# Substitutions in a minibinder against SRP19

The target was the 19 kDa protein of the signal recognition particle (SRP19) from Methanobacteriaceae, part of the complex that directs newly made proteins to the membrane.

Target sequence: MNLIIWPTYLDSRKSRSEGRRVPLEYAVESPTASEILRAARKLQLEASMESDRAYPPSWWESSGRVVVEYNGKKSELLPKIARLVRSSRKR

Starting binder, 68 residues: MSEKEKKLIALLAEFKEWLEEEFRDILQDAVDMGLSKEEVKEDFKDFEVRYRRYLKHFIKQVKEIIAQ

Predicted structure:
Amino acid sequence: MNLIIWPTYLDSRKSRSEGRRVPLEYAVESPTASEILRAARKLQLEASMESDRAYPPSWWESSGRVVVEYNGKKSELLPKIARLVRSSRKR
Amino acid sequence: MSEKEKKLIALLAEFKEWLEEEFRDILQDAVDMGLSKEEVKEDFKDFEVRYRRYLKHFIKQVKEIIAQ
Repeated sequence: MNLIIWPTYLDSRKSRSEGRRVPLEYAVESPTASEILRAARKLQLEASMESDRAYPPSWWESSGRVVVEYNGKKSELLPKIARLVRSSRKR
Repeated sequence: MSEKEKKLIALLAEFKEWLEEEFRDILQDAVDMGLSKEEVKEDFKDFEVRYRRYLKHFIKQVKEIIAQ
């Protein structure tokens, strides 16, 4: 099953009403689609990036998005992706 | 098909894709995490904020295409 992951979902700068889907404790400041793609691949998931897409409620920001092939729960995947993005930034 | 019609169809397709993804995610989260009625209500309230913002923008885009 193909899941869509918008960078907004993981963004600590965004409220839940603006589109954040993970708790702030997992969130990342201004995550990029490239970082999300790399995190998905570290989880050994088939993933691709669509660079010129904008999250519709934030249509003025062209963040891109990541499409991930995943058969589990999106609510469990998003925190794992966020944690990996944070980990990659600490190094 | 006219250029106006092509642009309107594309705009509608983008709106439909987003709306379906938002609803799917809200409903799937409710099932997956066993959310209470109150928690689901909160998720829909957050969605309403995003929907109203996008709908206003969508309507403006339609008007701009029509005026071309």

The site on the target included a strand around Ile4, the stretch from Arg16 to Arg21, a loop from Tyr55 to Trp60, and the region around Lys74. The binder faced it with its first and second helices.

Every structure and binding outcome here was predicted, with no affinity measurements behind it. Each round was compared with the template, the best design up to that point.

## Round 1: D25R/R50Y/Y54A

Binder Asp25 formed salt bridges with target Arg21 and Lys74. Binder Arg50 hydrogen-bonded to the target's Arg16 backbone and lay against Ser17, Glu18, Tyr55 and Pro57, while binder Tyr54 touched target Pro56. Changing all three was predicted to impair binding severely. No reliable complex emerged, and the cause could not be assigned to one substitution.

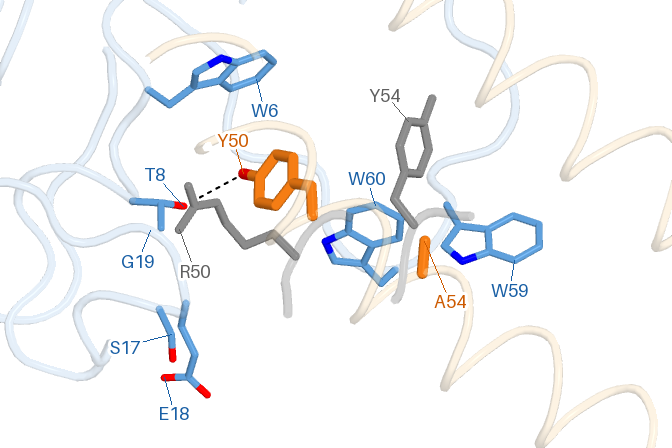
R50Y and Y54A near target Ser17, Glu18, Trp59 and Trp60, with old side chains gray, new ones orange and target residues blue. Here and below, any dashes link polar atoms that lie close in one sampled model; a bond that most other predictions lack is treated as absent in the text.

## Round 2: E17Q/D46S/Y54I

Binder Glu17 paired with target Arg65, binder Asp46 with target Arg16, and binder Tyr54 rested on target Pro56. The variant was far less likely to bind, by the model, and its placement was uncertain. Lost charge pairing or the missing ring could have been responsible.

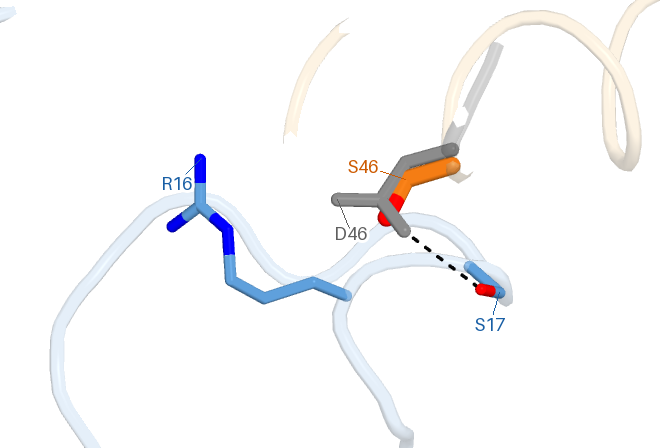
D46S beside target Arg16 and Ser17.

## Round 3: E22A

Binder Glu22, on the first helix, hydrogen-bonded to target Tyr55. Alanine was predicted to impair binding greatly. The model could not settle on a complex, suggesting that this polar contact helped position the binder.

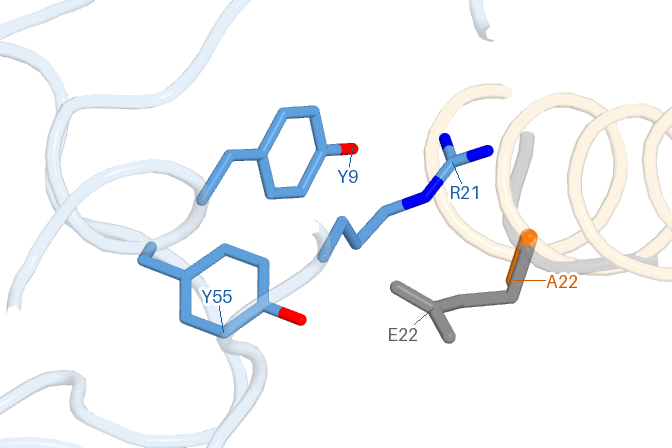
E22A with target Tyr9, Arg21 and Tyr55.

## Round 4: D43N

Binder Asp43, on the second helix, made a salt bridge with target Arg16. Its neutral counterpart left predicted binding essentially unchanged, and the template stayed. Asn43 only grazed the arginine, so the bridge probably contributed little.

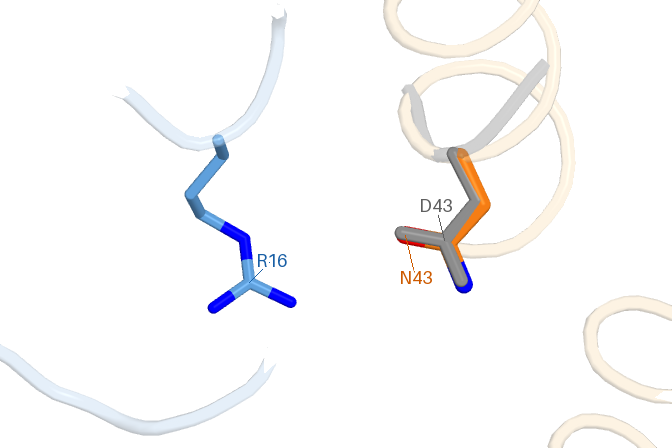
D43N beside target Arg16.

## Round 5: R50Y

This substitution isolated binder Arg50, which reached from the target's Arg16 backbone across to Pro57. Tyrosine made the design much less likely to bind, by the model. No dependable pose remained, perhaps because a rigid ring fitted poorly where a flexible chain had lain.

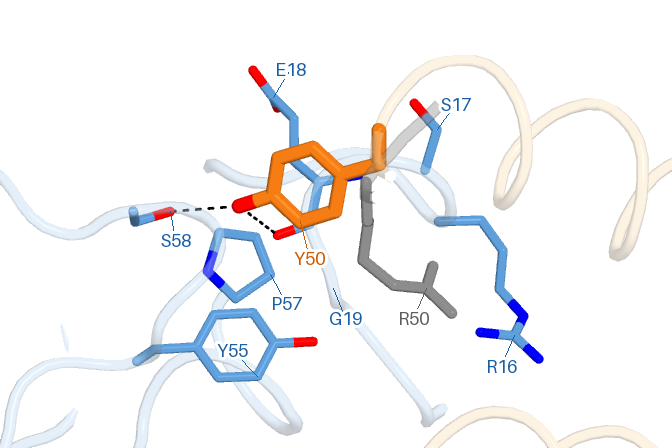
R50Y among target Arg16 to Gly19, Tyr55 and Pro57.

## Round 6: E21N

Binder Glu21 touched target Ile4 and formed a salt bridge with target Lys74. Asparagine was predicted to improve binding and entered the template. Asn21 gave up the bridge and hydrogen-bonded to target Tyr9. A short, neutral amide may have suited this partly nonpolar spot better than a carboxylate, which is costly to strip of water.

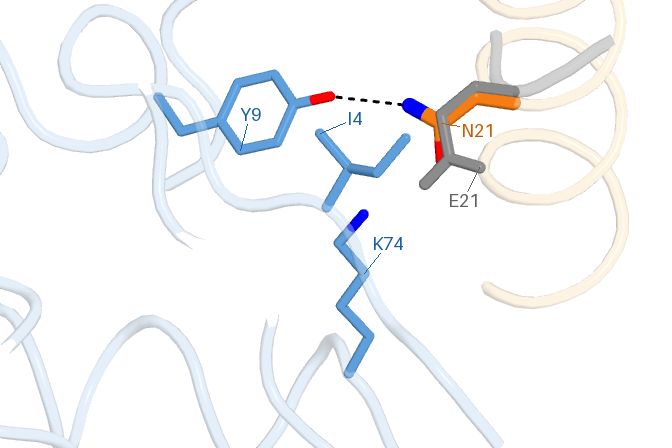
E21N with target Ile4, Tyr9 and Lys74.

## Round 7: D43N

In the new template, binder Asp43 still paired with target Arg16. Asparagine again made no appreciable difference to predicted binding and was not kept. It scarcely reached Arg16, reinforcing the impression of a dispensable bridge.

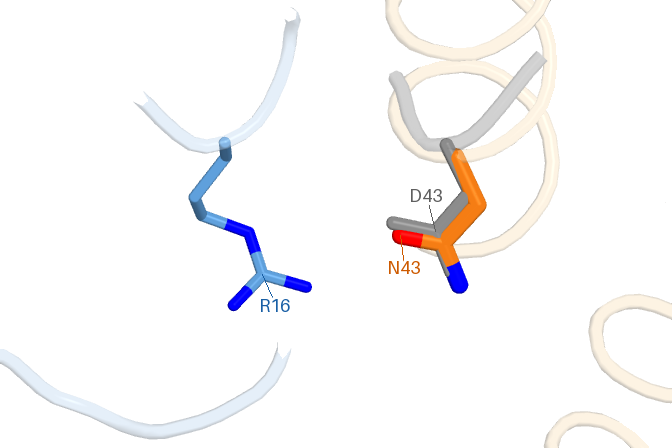
D43N and target Arg16.

## Round 8: D46S/R50L/R53W

On the binder's second helix, Asp46 paired with target Arg16, Arg50 spanned target Ser17 and Pro57, and Arg53 leaned on target Trp60. The model rated the variant far less likely to bind. Without a trustworthy pose, the separate effects could not be untangled.

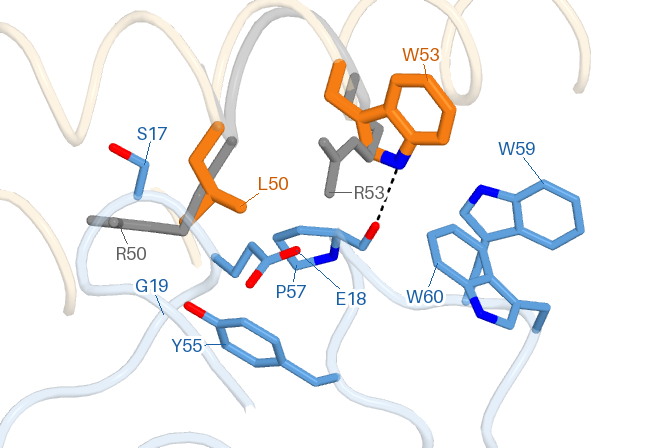
R50L and R53W near target Ser17, Glu18, Pro57 and Trp60.

## Round 9: R50N

Binder Arg50 still hydrogen-bonded to the target's Arg16 backbone and covered Ser17 and Pro57. A large loss of binding was predicted for asparagine. The complex became ill-defined, possibly because the short, polar side chain offered neither reach nor much nonpolar surface.

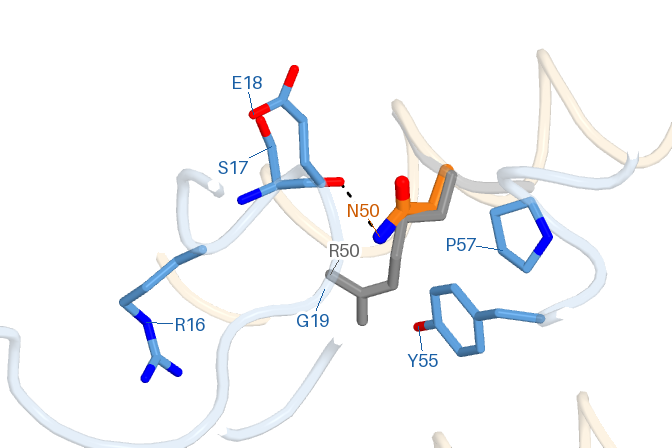
R50N among target Arg16 to Gly19, Tyr55 and Pro57.

## Round 10: Y54H

Binder Tyr54 lay against target Pro56. Histidine was predicted to impair binding. It still touched the proline, and binder Asp46 gained a hydrogen bond to target Ser17, but binder Asn21 lost target Tyr9 and binder Met33 left target Ser75. The smaller ring may have seated the binder differently.

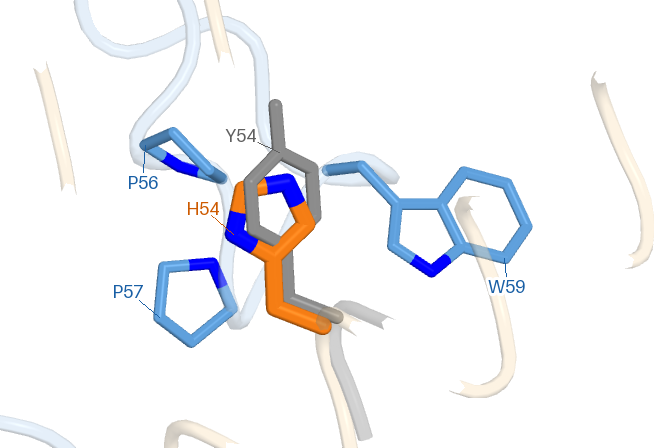
Y54H with target Pro56, Pro57 and Trp59.

## Round 11: H57F

Binder His57 rested against target Trp59. With phenylalanine, the design was far less likely to bind, by the model. The new ring kept that contact, binder Arg53 moved from target Trp60 to Pro57, and binder Asp46 hydrogen-bonded to target Ser17. These modest shifts did not explain so large a decline.

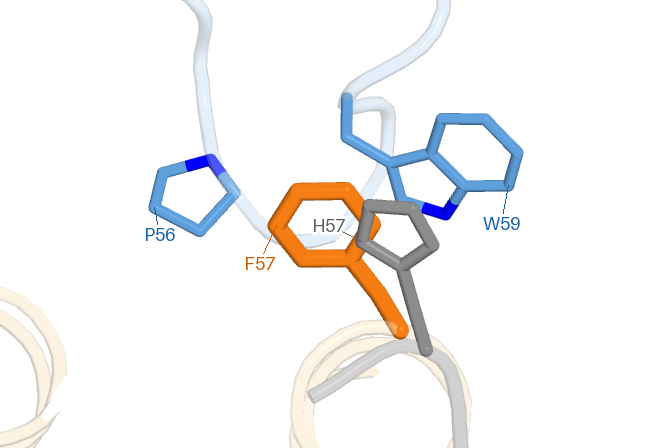
H57F beside target Pro56 and Trp59.

## Round 12: D46E

Binder Asp46 touched target Arg16 and Ser17, forming a salt bridge with the arginine. Lengthening it to glutamate was predicted to impair binding. Glu46 lost the bridge and hydrogen-bonded to target Ser17 and its backbone, apparently a poor exchange in this template.

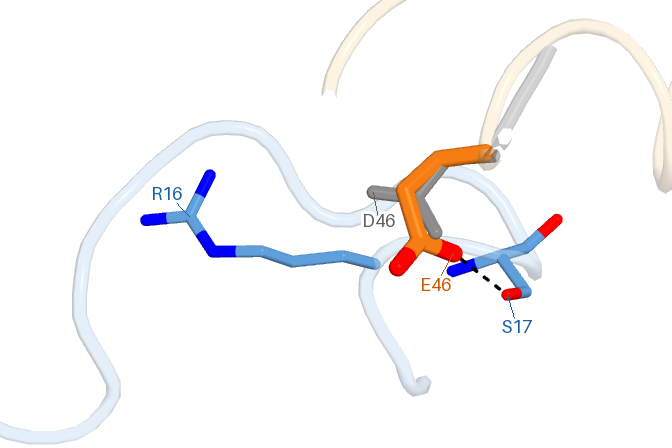
D46E with target Arg16 and Ser17.

## Round 13: D25Y

Binder Asp25 formed salt bridges with target Arg21 and Lys74. The tyrosine variant was more likely to bind, by the model, and became the template. Tyr25 packed against the target's Leu3, Tyr9, Arg21, Lys74 and Leu78 and hydrogen-bonded to its Ile4 backbone. Binder Gln28 also reached target Lys74, and binder Asp32 hydrogen-bonded to target Ser75. Filling a largely nonpolar pocket probably outweighed the lost bridges.

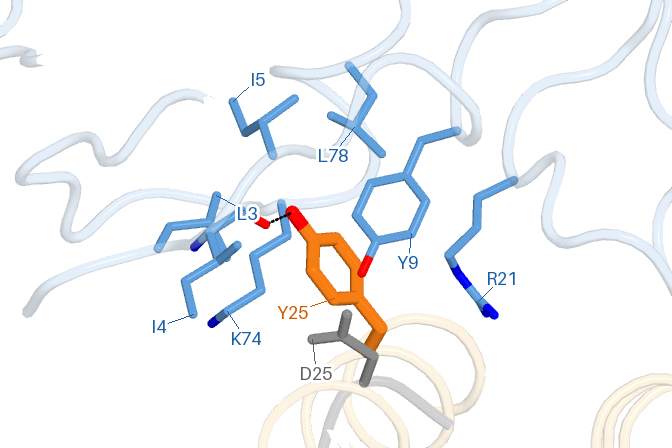
D25Y among target Leu3, Ile4, Tyr9, Arg21, Lys74 and Leu78.

## Round 14: D46Y

Binder Asp46 retained its salt bridge to target Arg16. Tyrosine here was predicted to impair binding. The ring touched target Arg16 and Ser17 without replacing the charge pair, and the binder's Asp32 and Asp43 lost contacts with target Ser75 and Arg21, respectively. In this setting, the added packing seemingly did not compensate.

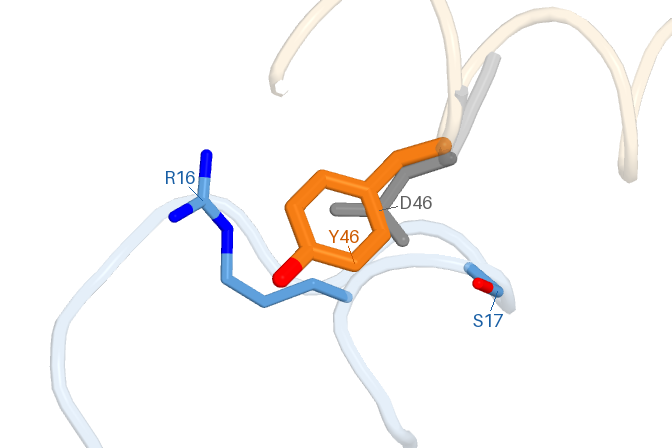
D46Y against target Arg16 and Ser17.

## Round 15: R50L

Binder Arg50 now hydrogen-bonded to target Tyr55 as well as the Arg16 backbone, although it sat near the like charge of target Arg21. Leucine was predicted to impair binding sharply. It packed against target Ser17, Glu18, Gly19 and Pro57 but could not form those hydrogen bonds. The binder's first helix also changed partners: Glu22 gained target Tyr9 and Arg21, while Asn21 left target Ile4 and Gln28 left target Lys74. Either change may have mattered in this template.

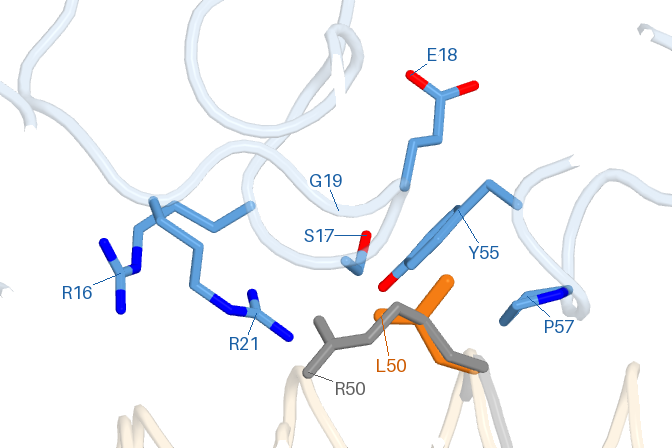
R50L among target Arg16 to Gly19, Arg21, Tyr55 and Pro57.

## Round 16: Q28N

Binder Gln28 touched target Lys74. Shortening it was predicted to improve binding, and Asn28 was carried forward. The lysine contact persisted, binder Glu22 gained a hydrogen bond to target Tyr9 and packed against Tyr55, and binder Arg50 left target Glu18. The benefit may have come indirectly, through better seating of the first helix.

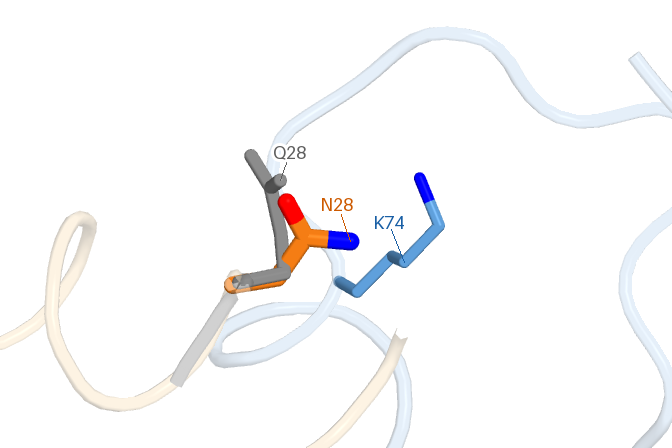
Q28N beside target Lys74.

## Round 17: F23V/D46Y/R50L

Binder Phe23 had no lasting target contact. Binder Asp46 paired with target Arg16, and binder Arg50 hydrogen-bonded to the target's Arg16 backbone and Tyr55, still close to Arg21. Together, the substitutions made the design more likely to bind, by the model, and all three entered the template.

Val23 remained off the interface, Tyr46 lay on target Arg16 and Ser17, and Leu50 covered target Ser17 to Gly19 and Pro57. Binder Glu22 gained a salt bridge to target Arg21, and binder Arg24 moved from target Lys74 to Leu3. D46Y and R50L had each fared poorly alone, so their effects apparently depended on context: each other, Val23 or the recently added Asn28. No single substitution could be credited.

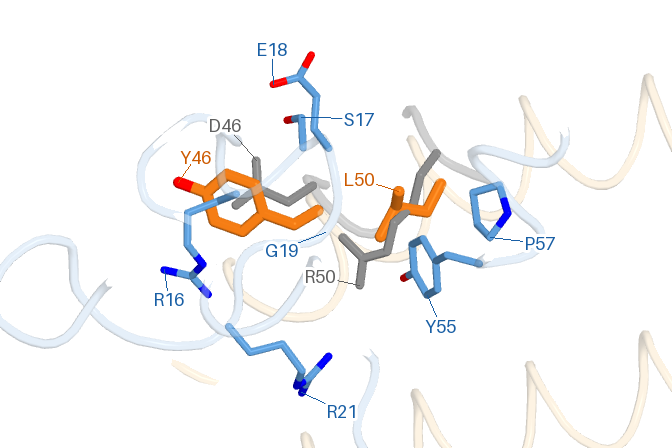
R50L and D46Y with target Arg16 to Gly19, Arg21, Tyr55 and Pro57.

## Round 18: E14S/E17R/D32E

Binder Glu14 only brushed target Pro56, while binder Glu17 touched target Ile4 and paired with Arg65. Binder Asp32 hydrogen-bonded to the target's Ser75 and the backbone of Lys74 and Ser75. The combination was predicted to impair binding severely and yielded no credible complex. Repulsion from target Arg65 or a poorer fit for the longer Glu32 were plausible but unseparated causes.

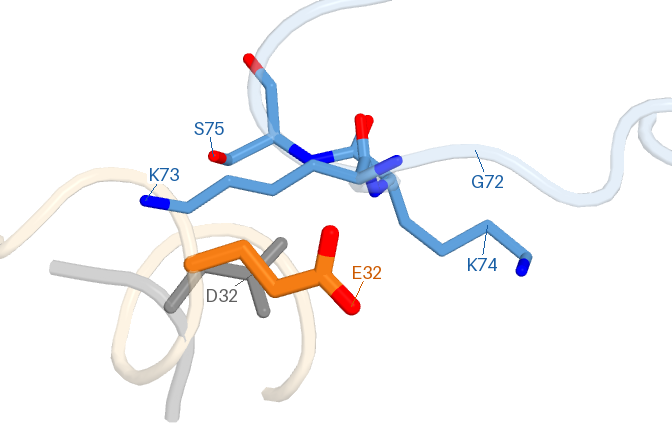
D32E near target Gly72 to Ser75, with the variant laid onto the template's pose.

## The final design

The best design came from round 17 and carried E21N/F23V/D25Y/Q28N/D46Y/R50L. It was far more likely to bind than the starting design, by the model, and its interface was confidently predicted.

Final sequence: MSEKEKKLIALLAEFKEWLENEVRYILNDAVDMGLSKEEVKEDFKYFEVLYRRYLKHFIKQVKEIIAQ

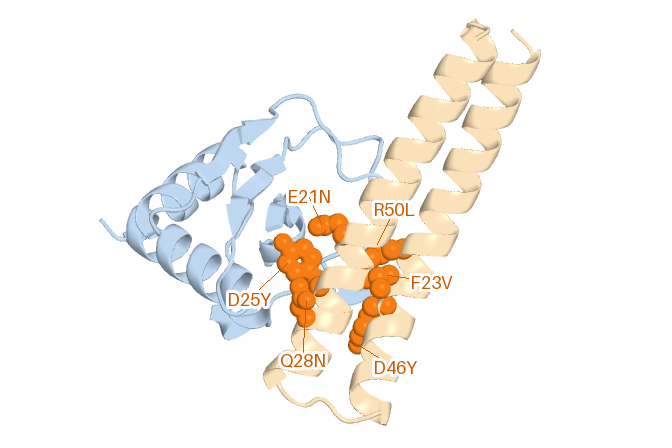
The final complex, with the target pale blue, the binder pale orange and side chains that differ from the start as orange spheres.

## What this target wants from a binder

On the binder's first helix, the predictions favored tyrosine at 25, filling the pocket by target Tyr9 and Leu78, and short amides at 21 and 28. They also favored keeping Glu22, which ultimately engaged target Tyr9, Arg21 and Tyr55. Binder Glu17 and Asp32 supplied polar contacts to target Arg65 and Ser75, though neither was tested alone.

On the second helix, the predictions favored Tyr54 and His57 against the target's Pro56 to Trp59 loop, where binder Trp18 also packed. Position 43 accepted aspartate or asparagine. Positions 46 and 50 suited either aspartate and arginine, or tyrosine and leucine in the presence of Val23 and Asn28.

The predictions argued against E22A, Y54H, H57F and isolated substitutions at 46 or 50. Salt bridges to target Lys74 could be traded for packing and well-placed hydrogen bonds, whereas preserving an aromatic contact did not ensure that predicted binding survived.